The target is a STAS domain-containing protein from Clostridiaceae.

Target sequence: MEKNKYPSCDVAGGGKVFLKGTKNGEKFKIIEMSAEEIKIKTSMKLELDAIVDLNISLESFLFEIDLKAIGKVVEKLESTEKYRIELIELSDKVKEEIDEIMRSTCNLD

Starting binder sequence: DLEEEFEKLKEIFEEMLEKIDEREEDGEEDEEEREELRRLLRRALSELQRFRPIAYRTEEDNNIRIRPNEDGIEEFLEALEAYLERPEEQ

Predicted complex (target, then binder):
């Protein structure tokens, strides 16, 4: 199993998740996020390998921080309504900026 | 200029932090309110330091949008000004 080179952190936030090609999304809350994956809680029913569009809003005091990414559902987590979603089609430049945002939002050293 | 706007906001928060530090409070509830406002001001300054450079580097990225929360900032400044306008001594 390949190790994730971007650490995950417990960021506060949420957003909307859309099945690819649909216009109506469902809200989600973030459980945990890194530059390469996100764990979410949502009432939306997602199947393994589903491709989704993610509009992600991170909580911040002075800033509005919004991220857009395409994701692939890679795991249905133990509890109902929780999913691990791999962020796909991101350039290395974008991943590095998201990683810096994660470190700044989670107050990591 | 966006950089100029962030620098002005930093100066405003620093001035307000100084004014809060110089203020004397009577009573436990007023001291708790002062400490909370100090905490929020320090958090605000930390966010400015951390997110300003990211916002500039990502301005053209389609995946990332970082912008000032203008309504939230205005509301915070109004709360700070209201606190600072209270009488200090009875």
């Amino acid at each position: 199993m390949e190790k994730n080179k971007y650490p995950s952190c417990d960021v506060a936030g949420g957003g909307k998740v859309f099945l690819k090609g649909t216009k109506n999304g469902e809200k989600f809350k973030i459980i945990e996020m890194s530059a390469e994956e996100i764990k979410i809680k949502t009432s939306m029913k997602l199947e393994l390998d589903a491709i989704v569009d993610l509009n992600i809003s991170l909580e911040s005091f002075l800033f509005e921080i919004d991220l857009k990414a395409i994701g692939k559902v890679v795991e249905k987590l133990e509890s109902t309504e929780k999913y691990r979603i791999e962020l796909i089609e991101l350039s290395d430049k974008v991943k590095e900026e998201i990683d810096e945002i994660m470190r700044s939002t989670c107050n990591l050293d | 200029d966006l950089e100029e706007e962030f620098e002005k906001l930093k100066e405003i928060f620093e001035e307000m932090l100084e004014k809060i530090d110089e203020r004397e409070e009577d009573g436990e509830e007023d001291e708790e309110e002062r400490e909370e406002l100090r905490r929020l001001l320090r958090r605000a300054l930390s966010e400015l330091q951390r997110f300003r450079p990211i916002a500039y580097r990502t301005e053209e990225d389609n995946n990332i949008r970082i912008r000032p929360n203008e309504d939230g900032i205005e509301e915070f400044l109004e709360a700070l000004e209201a606190y600072l306008e209270r009488p200090e001594e009875q």

Every structure described here is computed rather than measured, as is every gain, loss or lack of change in binding.

The first design changes the binder's Arg43 to Lys and Glu47 to Tyr, both in helix 2. Arg43 rests on the target's Phe61, while Glu47 lies against the target's Phe61, Leu62 and Phe63 and hydrogen bonds to Ser60 and the backbone of Phe61 and Leu62. The calculation sees little difference. Lys43 keeps the same partner, and Tyr47 gives up the hydrogen bonds but touches the target's Phe61, Phe63 and Leu108. Aromatic packing may compensate for the lost polar contacts. The starting sequence remains the parent.

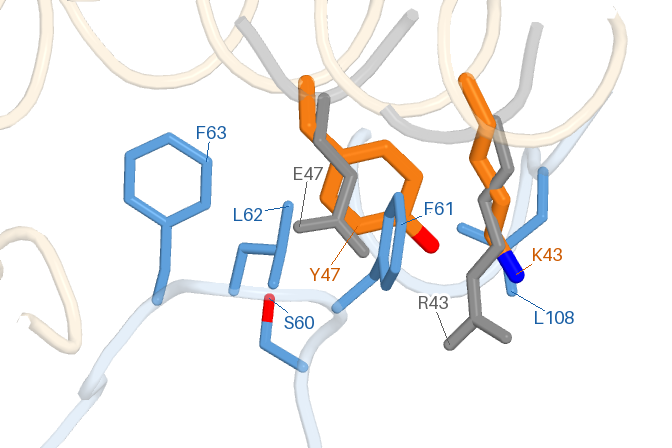
Glu47 to Tyr and Arg43 to Lys near the target's Ser60 to Phe63 and Leu108, with old side chains in gray, new ones in orange and target residues in blue. Here and below, any dashes link polar atoms that lie close in one sampled model; the text goes by what most predictions agree on, which may be fewer bonds.

Farther along helix 2, the next design takes Arg50 to Tyr and Ile54 to Val. Arg50 touches the target's Ser104, and Ile54 its Glu100 and Ile101. This pair is predicted to diminish binding and is dropped. Both new residues keep those partners, but the target's Glu97 loses its salt bridge to the binder's Arg57 and now has the binder's Asp61 close by. A poorer charge match along this acidic helix may be responsible.

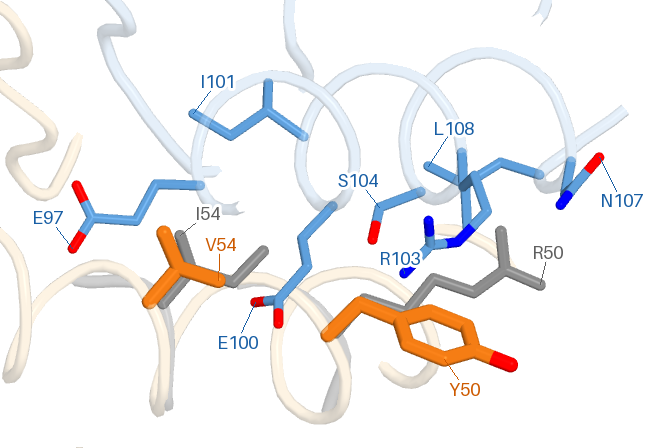
Ile54 to Val and Arg50 to Tyr beside the target's Glu97, Glu100, Ile101 and Ser104.

Arg43 to His is then paired with Asn63 to Gln. Arg43 lies on the target's Phe61. Asn63, in the loop before the binder's strand, touches the target's Val94 and makes two kinds of hydrogen bond to the Lys68 backbone, one from its main chain and one from its side chain. The modelled interaction gets stronger, and this design becomes the parent. His43 stays on the target's Phe61, and Gln63 keeps Val94 and the main-chain bond. Meanwhile the binder's Arg50 takes over from Arg57 as the salt-bridge partner of the target's Glu100, and the binder's Phe51 reaches the target's Ser60. Helix 2 may be seated better, though neither substitution can be credited alone.

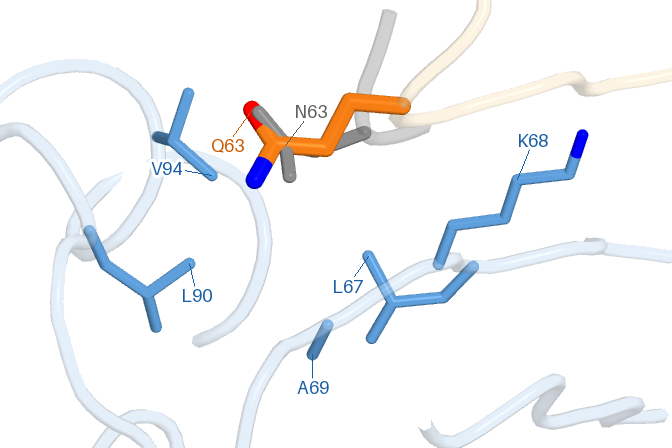
Asn63 to Gln with the target's Leu67, Lys68, Leu90 and Val94.

The following design changes Ile54 to Lys and Arg67 to Phe. In this parent Ile54 lies against the target's Glu97 and Glu100, and Arg67, on the strand, pairs its backbone with the target's Glu64 and forms a salt bridge to it. The result is strongly disfavored by the calculation and is discarded. Lys54 makes a salt bridge to the target's Glu100, but the binder's Arg50 loses its own. Phe67 keeps the backbone pairing while setting an uncharged ring against the target's Glu64 and Asp66, plausibly a poor exchange on such an acidic edge.

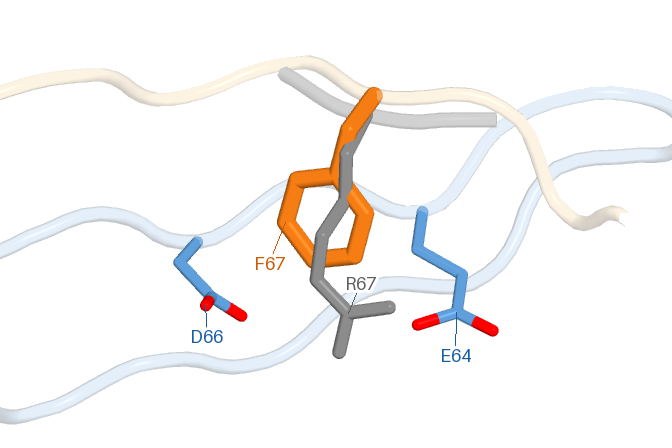
Arg67 to Phe next to the target's Glu64 and Asp66.

Next come Ile54 to Arg, Gln63 to Met and Pro68 to Asp. Ile54 touches the target's Glu97 and Glu100, Gln63 meets its Val94 and Lys68 backbone, and Pro68, on the strand, only grazes its Leu62, Phe63 and Glu64. This is expected to be a much weaker binder, so the parent stays. Arg54 contacts the target's Glu97, Glu100 and Ile101 without forming a salt bridge, and the binder's Arg50 again parts from Glu100. Met63 loses the target's Val94. Asp68 removes proline's rigidity and puts a charge near hydrophobic residues, so there are several possible causes.

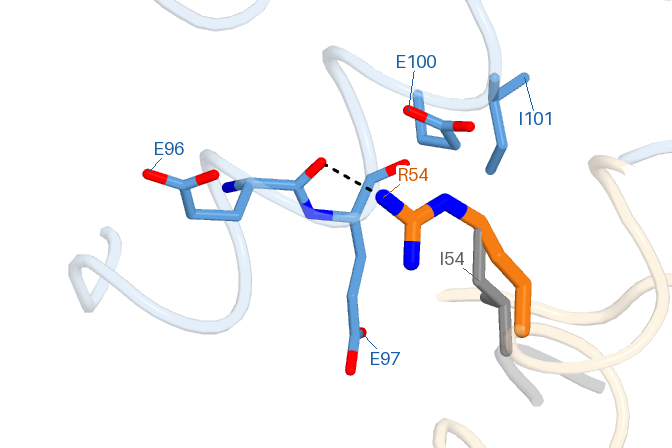
Ile54 to Arg among the target's Glu96, Glu97, Glu100 and Ile101.

Another design stays within helix 2, with His43 to Arg, Leu48 to Phe and Ile54 to Met. His43 touches the target's Phe61, Leu48 its Leu62 and Phe63, and Ile54 its Glu97 and Glu100. The modelled interaction becomes far weaker, and none of the three is kept. Arg43 still meets the target's Phe61, Phe48 retains only Phe63, and Met54 shifts to Glu100 and Ile101. The binder's Arg50 once more loses its salt bridge. Reverting position 43 may undo some of the earlier gain, and the bulkier Phe48 or more flexible Met54 may fit less well.

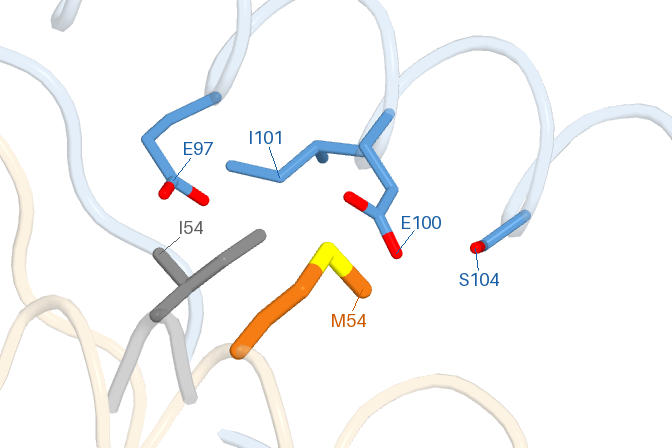
Ile54 to Met beside the target's Glu97, Glu100, Ile101 and Ser104.

Leu40 to Val, Arg50 to Glu and Arg67 to His are tried together. Leu40, in helix 2, rests on the target's Phe61, Arg50 touches its Ser104 and ion-pairs with Glu100, and Arg67 ion-pairs with its Glu64. The design is inferior by the score and is set aside. Val40 keeps its contact, Glu50 hydrogen bonds to the target's Ser104, and His67 to its Asp66, but both arginine salt bridges are gone. Removing two positive charges and adding a negative one probably suits this acidic surface badly.

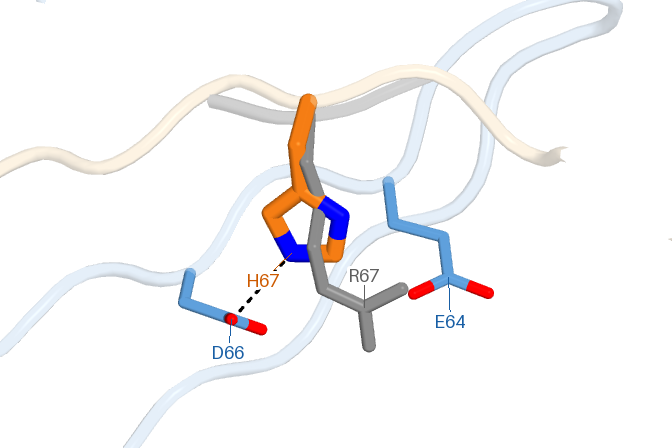
Arg67 to His alongside the target's Glu64 and Asp66.

The next design makes Ile54 to Leu and Arg65 to Glu. Ile54 sits against the target's Glu97 and Glu100, and Arg65 pairs backbone to backbone with its Asp66. Predicted binding is essentially unchanged, and the parent is retained. Leu54 touches the target's Glu97 and Ile101, so a branched aliphatic residue of the same size appears to be acceptable here. Glu65 brings a like charge near the target's Asp66 but preserves the main-chain bond, which seems to matter more than the side chain.

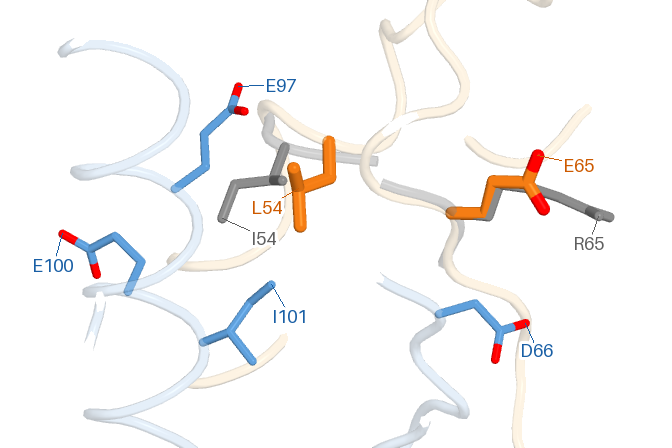
Ile54 to Leu and Arg65 to Glu with the target's Asp66, Glu97, Glu100 and Ile101.

Phe6 to Leu, in helix 1, is combined with Arg50 to Ile and Arg65 to Lys. Phe6 contacts the target's Phe63, Arg50 its Glu100 and Ser104, and Arg65 its Asp66 backbone. The design is level with the parent by the score and does not replace it. Leu6 and Lys65 keep their partners, while Ile50 leans on the target's Glu100 with no salt bridge. That bridge therefore looks dispensable, and its loss alone is unlikely to explain the earlier large drops.

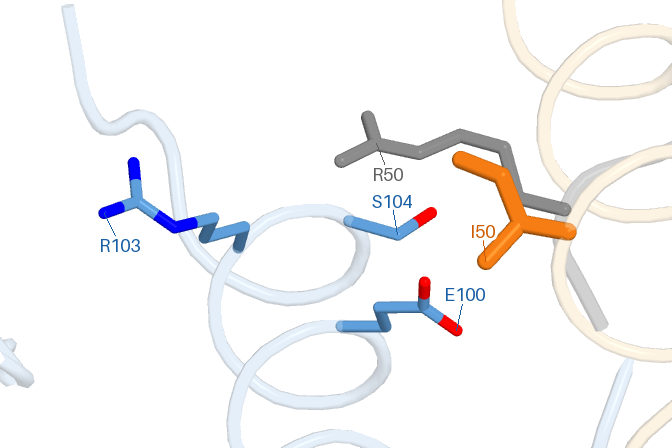
Arg50 to Ile near the target's Glu100, Arg103 and Ser104.

The design that follows has Thr58 to His, Asn69 to Ser and Gly72 to Ala. Thr58, late in helix 2, scarcely reaches the target's Glu97. Asn69, in the loop after the strand, bonds to the target's Leu62 backbone and touches Phe63 and Glu64, and Gly72, in helix 3, has no consistent contact. The combination is predicted to boost binding and becomes the new parent. His58 hydrogen bonds to the target's Glu97, and Ser69 does what Asn69 did. Ala72 and the binder's Phe76 now meet the target's Leu62, which loses contact with the binder's Ala44, Glu47 and Leu48. The new hydrogen bond, the added methyl group and alanine's greater helix propensity could each contribute.

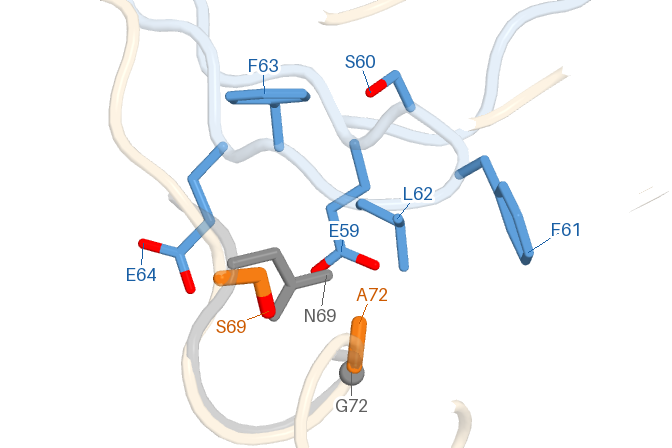
Asn69 to Ser and Gly72 to Ala along the target's Glu59 to Glu64.

Leu48 to Glu, Ile64 to Val and Ala72 to Leu come next. Leu48 touches the target's Phe63, Ile64 on the strand touches its Leu67, and Ala72 its Leu62. The calculation disfavors this design, and the parent stands. Val64 and Leu72 keep their partners, but Glu48 hardly reaches the target's Phe63, and the binder's Glu47 loses its bonds to the target's Phe61 and Leu62 backbone. A carboxylate beside a hydrophobic patch is a likely liability, though crowding by Leu72 or thinner packing by Val64 is also possible.

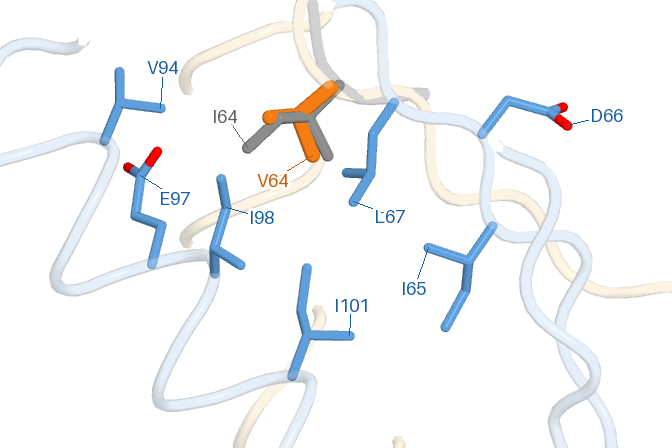
Ile64 to Val among the target's Ile65, Leu67, Val94, Ile98 and Ile101.

The next substitutions are Asp26 to Arg, Arg57 to Ala and Ser69 to Asn. Asp26 is in a loop with no regular target contact. Arg57, in helix 2, touches the target's Lys93 and ion-pairs with Glu97, and Ser69 lies along its Leu62 to Glu64. The modelled interaction holds steady, with no change of parent. Arg26 makes no lasting contact, Ala57 all but leaves the interface, and Asn69 matches the serine's contacts, although the binder's Ala72 slips off the target's Leu62. The Arg57 salt bridge apparently contributes little.

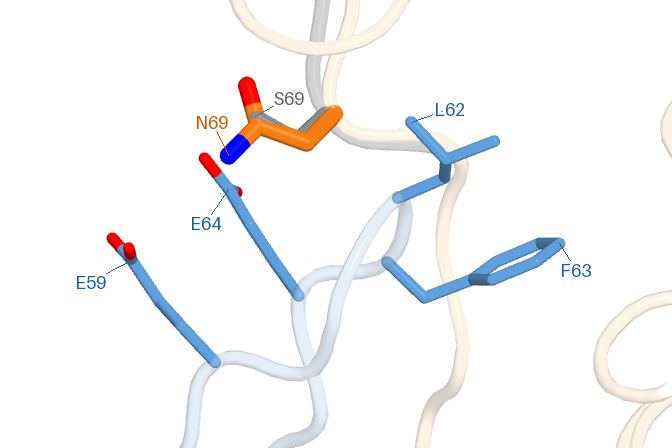
Ser69 to Asn with the target's Glu59, Leu62, Phe63 and Glu64.

Glu47 to Gln is then tried with Ser69 to Asn. Glu47 hydrogen bonds to the target's Ser60 and its Phe61 and Leu62 backbone and touches Phe61 and Phe63, while Ser69 bonds to the Leu62 backbone. The calculation is indifferent, so neither is adopted. Asn69 keeps its bond. Gln47 leaves the target's loop backbone but hydrogen bonds to Ser60 and Ser104, seemingly an even trade for an amide that can both donate and accept.

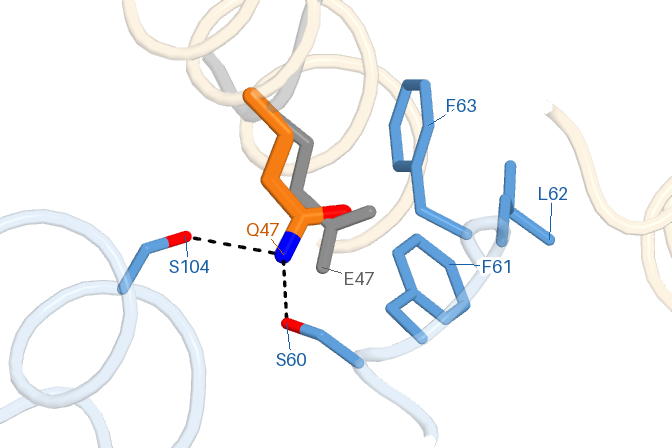
Glu47 to Gln between the target's Ser60 to Phe63 and Ser104.

Another design combines Glu47 to Gln, Arg65 to Val and Asp71 to Ala. Glu47 holds the target's Ser60 to Phe63 stretch, Arg65 pairs with its Asp66, and Asp71, in helix 3, has no stable contact. It is expected to bind about as well as the parent, which stays. Gln47 again links the target's two serines, and Ala71 gains no partner. Val65 preserves the backbone pairing, as one would expect of a residue well suited to strands.

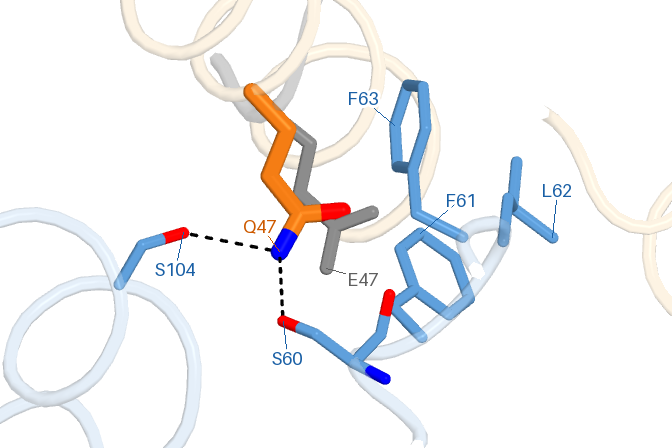
Glu47 to Gln with the target's Ser60, Phe61, Phe63 and Ser104.

Glu35 to Ala, Glu47 to Gln and Glu60 to Lys all remove acids from helix 2. Of the three, only Glu47 contacts the target consistently, at Ser60 to Phe63. No appreciable change in binding is predicted, and the parent is kept. Gln47 bonds to the target's Ser60 and Ser104, and the binder's Ser69 gains a hydrogen bond to the target's Glu64. Ala35 and Lys60 stay out of contact, suggesting that extra positive charge away from the interface offers little.

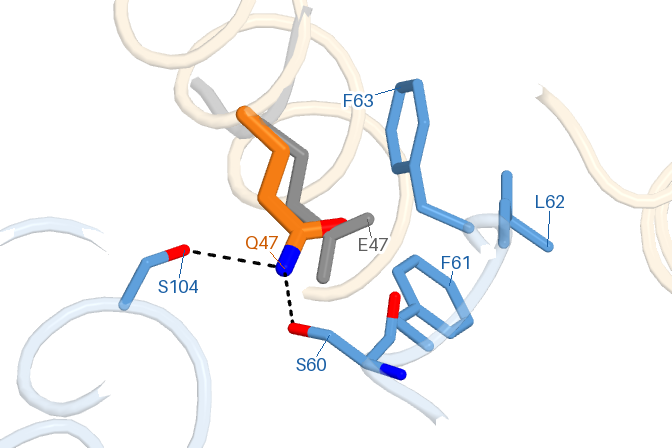
Glu47 to Gln near the target's Ser60, Phe61, Leu62 and Ser104.

Arg57 to Ala and Ser69 to Asn now appear on their own. Arg57 contacts the target's Lys93 and Glu97, and Ser69 its Leu62 to Glu64. By the score this is a tie, leaving the parent in place. Ala57 loses the salt bridge, and Asn69 keeps the backbone bond. Since restoring asparagine has no apparent cost, the earlier gain more likely came from His58, Ala72 or both.

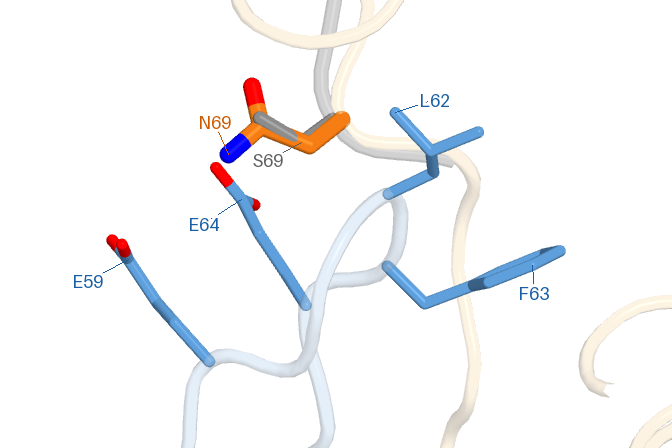
Ser69 to Asn beside the target's Leu62, Phe63 and Glu64.

Glu47 to Gln and Arg65 to Val are also tried as a pair, at the positions that bond to the target's Ser60 to Leu62 loop and Asp66 backbone, respectively. The modelled interaction is about the same, and the parent carries on. Gln47 bridges the target's Ser60 and Ser104, and Val65 maintains the strand pairing. With Arg, Glu, Lys and Val all accommodated, position 65 appears to work through its main chain.

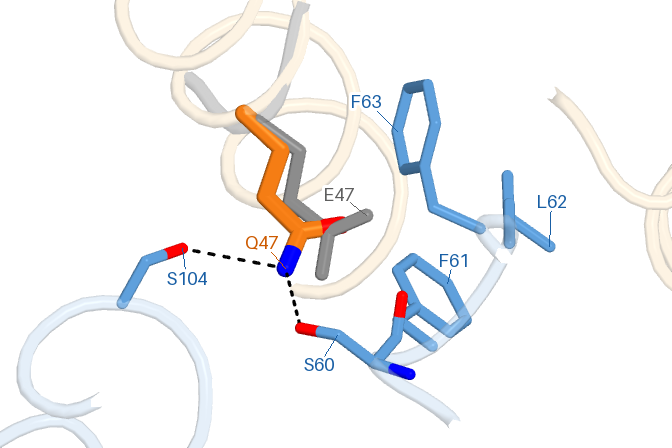
Glu47 to Gln facing the target's Ser60 to Phe63 and Ser104.

Glu47 to Gln is next joined by Leu48 to Ala. Both original residues touch the target's Phe63, and Glu47 also bonds to the loop before it. The effect on predicted binding is neutral, and neither substitution is carried forward. Gln47 bonds to the target's two serines, and Ala48 barely reaches Phe63, which the binder's Leu9 now contacts. Neighboring residues can perhaps cover for a small side chain at 48 more easily than they accommodate a bulky or charged one.

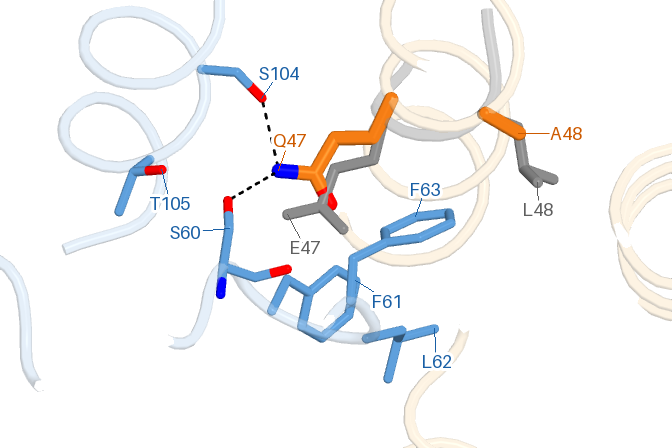
Glu47 to Gln and Leu48 to Ala with the target's Ser60 to Phe63, Ser104 and Thr105.

The best design overall carries Arg43 to His, Thr58 to His, Asn63 to Gln, Asn69 to Ser and Gly72 to Ala. It is far superior to the starting design by the score, and its interface is predicted with confidence.

Final binder sequence: DLEEEFEKLKEIFEEMLEKIDEREEDGEEDEEEREELRRLLRHALSELQRFRPIAYRHEEDNQIRIRPSEDAIEEFLEALEAYLERPEEQ

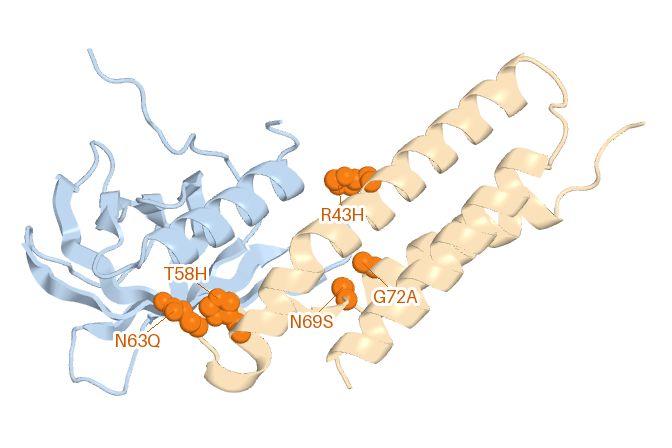
The final complex, with the target in pale blue, the binder in pale orange and the side chains that differ from the start as orange spheres.

For this target, the predictions favor hydrophobic cover for its Phe61, Leu62 and Phe63, supplied by the binder's Phe6, Phe13, Leu40, Ala44, Leu48, Phe51, Ile66, Ala72, Ile73 and Phe76. Phe51 also reaches the target's Ile65 and Ile101, though it was never varied. They also favor continuous backbone pairing from binder positions 63, 65, 67 and 69 to the target's Lys68, Asp66, Glu64 and Leu62. The side chain at 65 can vary widely, and Ser or Asn serves at 69, but Arg67 is worth keeping opposite the target's Glu64 and Asp66.

Along helix 2, the calculation prefers Ile or Leu at 54, accepts Glu, Gln or Tyr at 47, and can do without the arginine at 50 or at 57. His43 with Gln63, and His58 with Ala72, belong to the favored combinations. The substitutions to avoid are Lys, Arg, Met or Val at 54, Phe or Glu at 48, Glu or Tyr at 50, and Phe or His at 67, with the caution that each was disfavored only alongside other changes.